# Side-chain replacements in a minibinder against a Chloracidobacterium polyketide cyclase family protein

The starting design is an 88-residue helical minibinder that rests mainly on its third and fourth helices. These lie against a helical stretch and neighbouring loops of the target, a polyketide cyclase / dehydrase and lipid transport protein from Chloracidobacterium.

Target sequence: MNIVDVLEGQITIRARPETIFPYLVEPMLLPLWSPTEARVARVGRKKHGVGARLRVEFVAHGLDPVEYEIICQEATRLVSRFTGTMSGEDIWTLTPDDRRTKVHNRMVFHQPEDFLTLVGWKTVGRMIAERDVRNKMPLLKRAVEEQWRPAGA

Starting design: SKIIKFFEILGKALEEFLEVLGIKSEEAKELVEKVKNGAYSPESKKIVEEFIKFVKEEDAKIESPELLEKAEKVLLQLWKDLLKLKKQ

Binder Trp79 sits among target Leu63, Thr85, Gly120, Val124 and Gly125, while binder Asp59 and Glu72 form salt bridges with target Arg131. All structures and binding outcomes here are predictions, without experimental support.

Each mutant is built on and compared with the incumbent, the best design so far. Replacements are always in the binder, and target residues are marked as such.

## Mutant 1

Valine 55 changes to asparagine and leucine 83 to tyrosine. Val55, in helix 3, grazes target Thr123 and Met127, and Leu83, in helix 4, rests on target Thr85. In the presence of both replacements, predicted binding appears essentially unaffected, and the incumbent stays.

Asn55 keeps the same light contacts, while Tyr83 meets target Leu63 and hydrogen-bonds to target Asp64, with no evident net benefit.

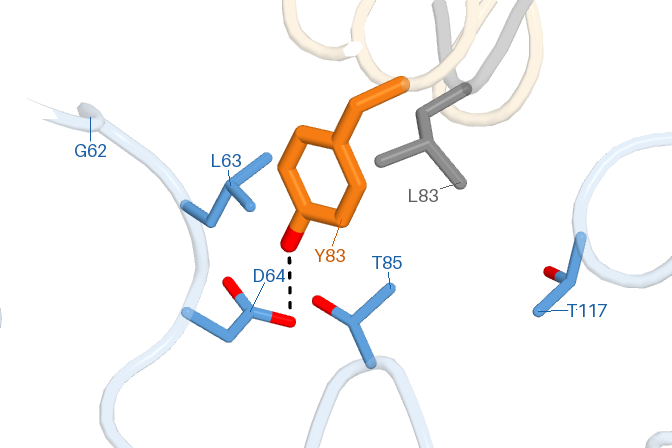
Leucine 83 to tyrosine near target Leu63, Asp64 and Thr85, with the old side chain gray, the new one orange and target residues blue. The close-ups each come from a single predicted structure, whose polar contacts are dashed; the description keeps to bonds found in a majority of the models.

## Mutant 2

In helix 4, leucine 75 changes to isoleucine and lysine 80 to asparagine. The original residues touch target Val124 and Gly62, respectively. With the pair applied, binding is predicted to be reduced.

The binder cannot be placed reliably. Isoleucine and asparagine both favor helices less than the residues they replace, so either may contribute.

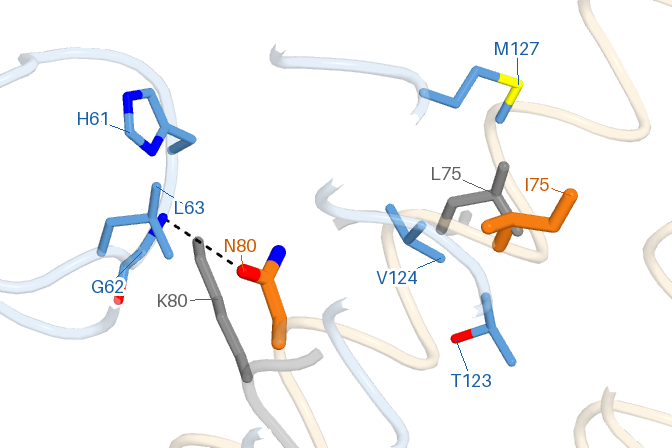
Leucine 75 to isoleucine and lysine 80 to asparagine, near target Gly62 and Val124.

## Mutant 3

Phenylalanine 51 changes to tyrosine and leucine 78 to phenylalanine. Phe51 lies against target Thr123 from helix 3, and Leu78 brushes it from helix 4. Carrying both, the binder forms a modelled interaction that roughly matches the incumbent's, and neither is kept.

Tyr51 retains its contact, Phe78 covers target Thr123 and Val124, and binder Val55 settles against target Met127. The extra packing apparently adds little.

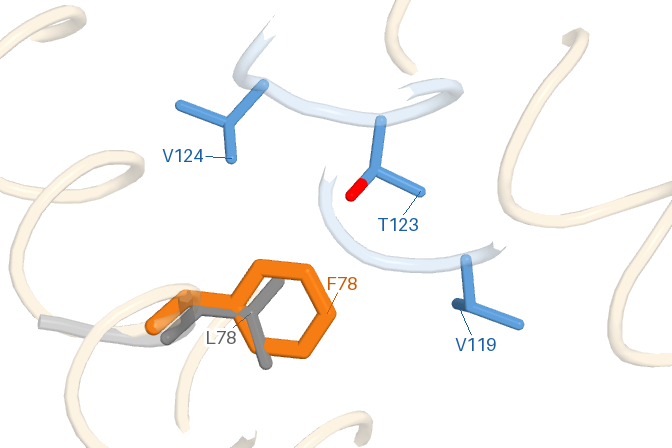
Leucine 78 to phenylalanine, near target Thr123 and Val124.

## Mutant 4

In helix 4, glutamate 72 changes to tyrosine and tryptophan 79 to serine. Glu72 pairs with target Arg131, and Trp79 spans the target's helix and loops. Against the incumbent, the computed outcome is strongly negative for binding.

No dependable bound arrangement emerges. Serine probably leaves a cavity where the indole lay over target Gly120 and Gly125, though the lost salt bridge may also matter.

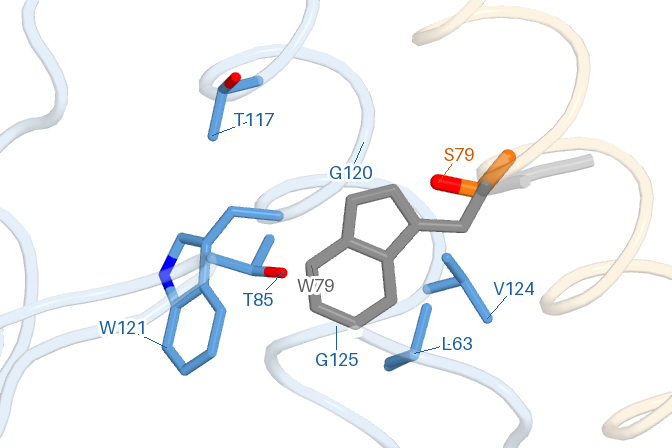
Tryptophan 79 to serine, overlaid on the incumbent's pose near target Leu63, Gly120 and Val124.

## Mutant 5

In helix 3, isoleucine 52 changes to lysine and aspartate 59 to proline. Ile52 contacts target Lys122 and Thr123, and Asp59 contacts target Met127 and Arg131. Under these replacements, predicted affinity goes down sharply.

The binder's position is uncertain. Lys52 could repel target Lys122 and proline could distort the helix, but their effects cannot be separated.

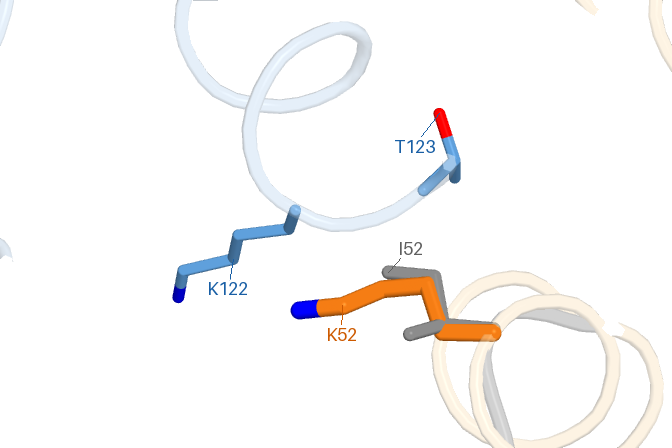
Isoleucine 52 to lysine, overlaid on the incumbent's pose near target Lys122 and Thr123.

## Mutant 6

Leucine 75, beside target Val124, changes to isoleucine, and lysine 80, beside target Gly62, to tyrosine. In their presence, modelled binding appears diminished.

The complex is again poorly defined. This mutant shares both Ile75 and the loss of Lys80 with mutant 2, so either could be responsible.

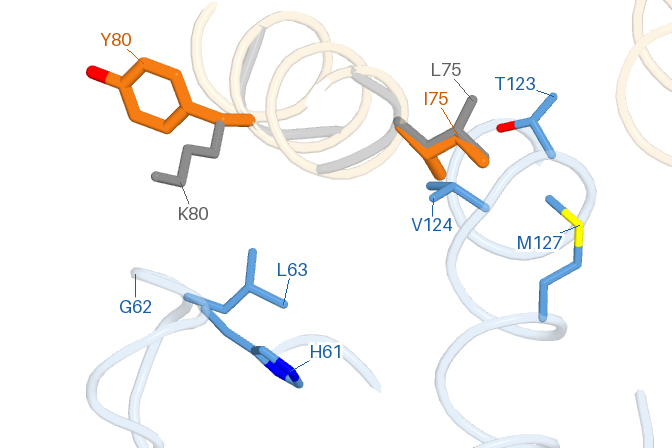
Leucine 75 to isoleucine and lysine 80 to tyrosine, overlaid on the incumbent's pose near target Gly62 and Val124.

## Mutant 7

Leucine 83, which rests on target Thr85, changes to threonine. With this replacement applied, binding is expected to be roughly maintained, and the incumbent stands.

The shorter Thr83 only skims target Thr85, suggesting that close packing there is dispensable in this background.

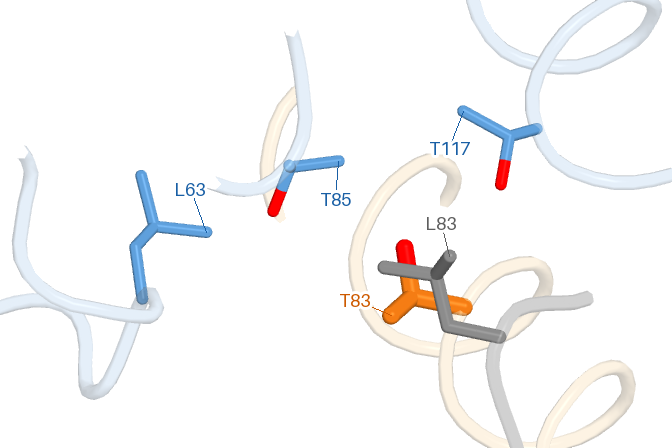
Leucine 83 to threonine, near target Leu63, Thr85 and Thr117.

## Mutant 8

Lysine 56 changes to glutamine and lysine 86 to glycine. Lys56, in helix 3, grazes target Met127. Lys86, in helix 4, contacts target Asp114 and Leu116 and hydrogen-bonds to target Thr117. Carrying both replacements, the binder forms a stronger predicted interaction and becomes the incumbent.

Gln56 hydrogen-bonds to the backbone of target Lys122, while Gly86 keeps only a faint contact with target Leu116. Binder Glu72 now reaches target Ile128, and binder Leu83 target Thr117. The new hydrogen bond may help, as may reduced positive charge near a basic target helix, but neither replacement is tested alone.

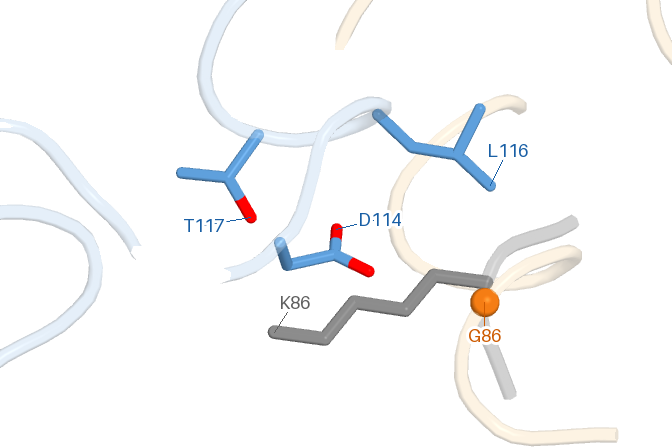
Lysine 86 to glycine, near target Asp114, Leu116 and Thr117.

## Mutant 9

Aspartate 59 changes to serine and leucine 83 to tyrosine. In the incumbent, Asp59 lies against target Met127, and Leu83 against target Thr85 and Thr117. The computed outcome is strongly positive for binding, and both replacements are carried forward.

Ser59 touches target Met127 lightly. Tyr83 hydrogen-bonds to target Asp64 and still contacts target Thr85, while binder Glu72 leaves target Ile128. Removing a charge beside the nonpolar methionine may be the benefit, since Tyr83 brings no net gain in mutant 1.

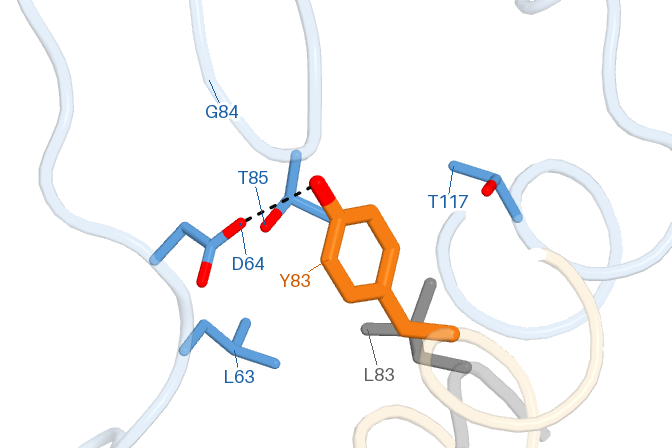
Leucine 83 to tyrosine, near target Asp64, Thr85 and Thr117.

## Mutant 10

In helix 4, leucine 76 changes to lysine and leucine 82 to phenylalanine. Leu76 contacts target His61 and Ile128, and Leu82 contacts target Leu116 and Val119. Under this pair, predicted affinity falls steeply.

Lys76 still meets target Ile128 but brings a positive charge close to target Arg131, and Phe82 retains only target Val119. Repulsion and lost packing are both plausible causes.

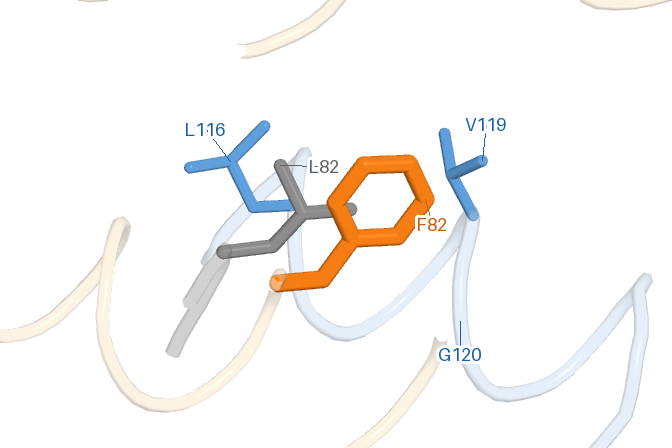
Leucine 82 to phenylalanine, near target Leu116 and Val119.

## Mutant 11

Leucine 75, which sits against target Val124, changes to tyrosine. In its presence, modelled binding appears greatly diminished.

No trustworthy placement results. The site probably cannot accommodate a large ring with a polar tip.

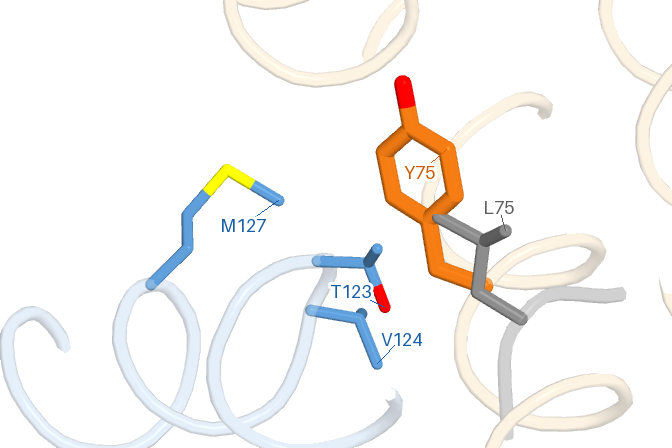
Leucine 75 to tyrosine, near target Thr123, Val124 and Met127.

## Mutant 12

Leucine 85, touching target Leu116 near the end of helix 4, changes to valine. With valine in place, predicted binding is about the same, and the incumbent remains.

Val85 preserves the contact, so a smaller nonpolar side chain seems sufficient.

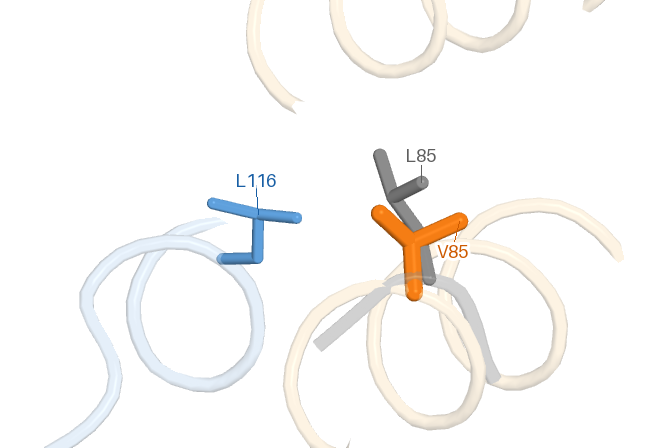
Leucine 85 to valine, beside target Leu116.

## Mutant 13

Valine 55 changes to lysine and lysine 80 to alanine. Val55 rests on target Thr123, while Lys80 lies along target His61 and Gly62 and hydrogen-bonds to the histidine's backbone. Carrying both replacements, the binder forms a far weaker predicted interaction than the incumbent.

The bound geometry is unresolved. Lys55 may force a long, charged side chain into a confined space, and Ala80 cannot supply the side-chain hydrogen bond.

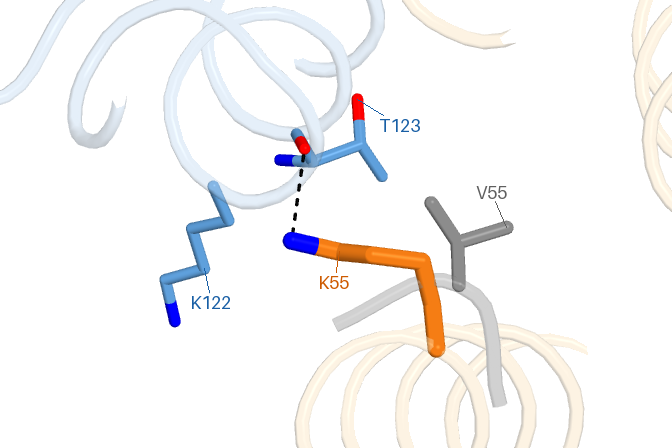
Valine 55 to lysine, near target Lys122 and Thr123.

## Mutant 14

Valine 55, against target Thr123, changes to tyrosine. Relative to the incumbent, the computed outcome is strongly negative for binding.

Tyr55 contacts target Thr123 and hydrogen-bonds to its backbone, but binder Trp79 loses target Met86 and Trp121 while gaining target Ile128. The added bulk probably shifts the binder enough to unsettle the tryptophan.

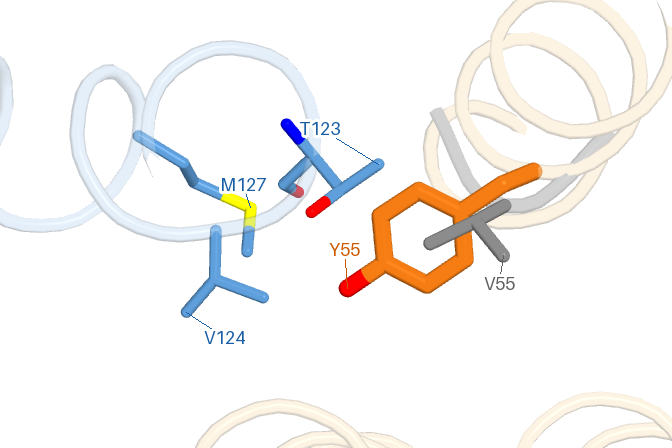
Valine 55 to tyrosine, near target Thr123, Val124 and Met127.

## Mutant 15

Glutamate 72, which contacts target Met127 and pairs with target Arg131, changes to aspartate. Under this replacement, predicted affinity holds about steady, and Glu72 is retained.

Asp72 loses the methionine contact but keeps the salt bridge, and binder Leu68 moves against target Arg131. Charge may matter more here than length.

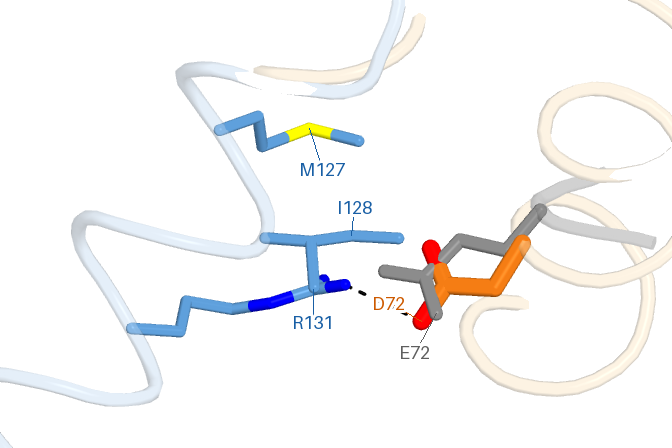
Glutamate 72 to aspartate, near target Met127 and Arg131.

## Mutant 16

Tyrosine 83, which hydrogen-bonds to target Asp64 and touches target Thr85, changes back to leucine. In the presence of leucine, modelled binding appears enhanced, and this mutant becomes the incumbent.

Leu83 fits against target Thr85 and Thr117. That fit may outweigh the hydrogen bond in this background, although mutants 1 and 7 suggest little preference in the starting design. This design differs from mutant 8 only by Ser59, which ties the large predicted gain over that mutant to the serine.

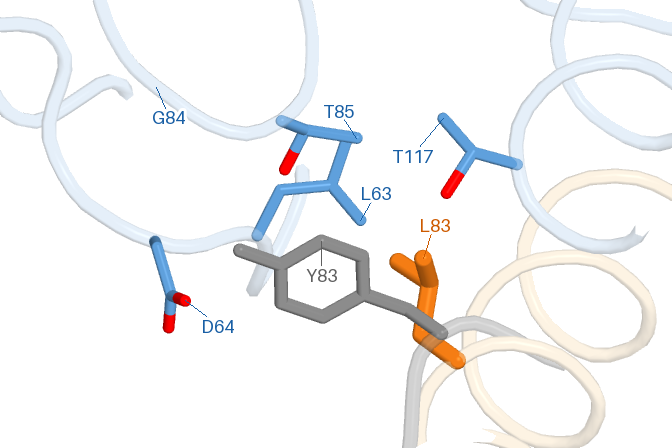
Tyrosine 83 to leucine, near target Asp64, Thr85 and Thr117.

## Mutant 17

In helix 4, leucine 68 changes to proline and leucine 75 to alanine. Leu68 skims target Met127 and Arg131, and Leu75 contacts target Val124. With both applied, binding is predicted to be much reduced.

Pro68 makes no consistent contact, while Ala75 still meets target Val124. Binder Ile52 and Leu78 gain packing, and binder Lys87 pairs with target Asp64, but binder Val48, Glu72 and Leu76 lose target Phe115, Met127 and Val124, respectively. A disturbed helix, an underfilled site or both could explain the rearrangement.

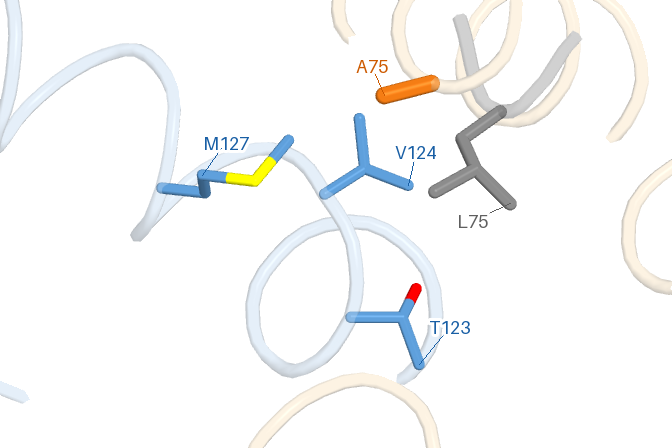
Leucine 75 to alanine, near target Thr123, Val124 and Met127.

## The final design and what the target favors

The best design is mutant 16, which carries Gln56, Ser59 and Gly86. Its interface is confidently modelled, and its predicted binding is far better than that of the starting design.

Final sequence: SKIIKFFEILGKALEEFLEVLGIKSEEAKELVEKVKNGAYSPESKKIVEEFIKFVQEESAKIESPELLEKAEKVLLQLWKDLLKLGKQ

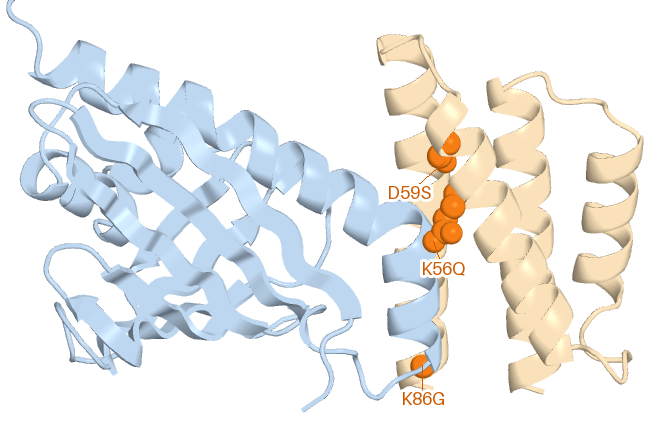
The whole final complex, with the target pale blue, the binder pale orange and side chains that differ from the start as orange spheres.

The predictions favor a nonpolar face on binder helix 4, with Trp79 between the target's helix and loops, flanked by Leu75, Leu76 and Leu82 against target Leu116, Val119, Val124 and Ile128. Around it, an acidic residue at binder position 72 pairs with target Arg131, and binder Lys80 reaches the backbone of target His61. Leucine is preferred to tyrosine at binder position 83 in the final background, and position 85 accepts leucine or valine.

On binder helix 3, they favor a compact residue at 55 and serine over aspartate at 59, while Gln56 is supported only together with Gly86. They disfavor tyrosine at binder positions 55 and 75. On the less certain evidence of paired replacements, they also argue against shrinking Trp79 or Leu75, removing Lys80, putting proline in the contacting helices, and introducing lysine at binder positions 52, 55 or 76, which face the target's basic helix.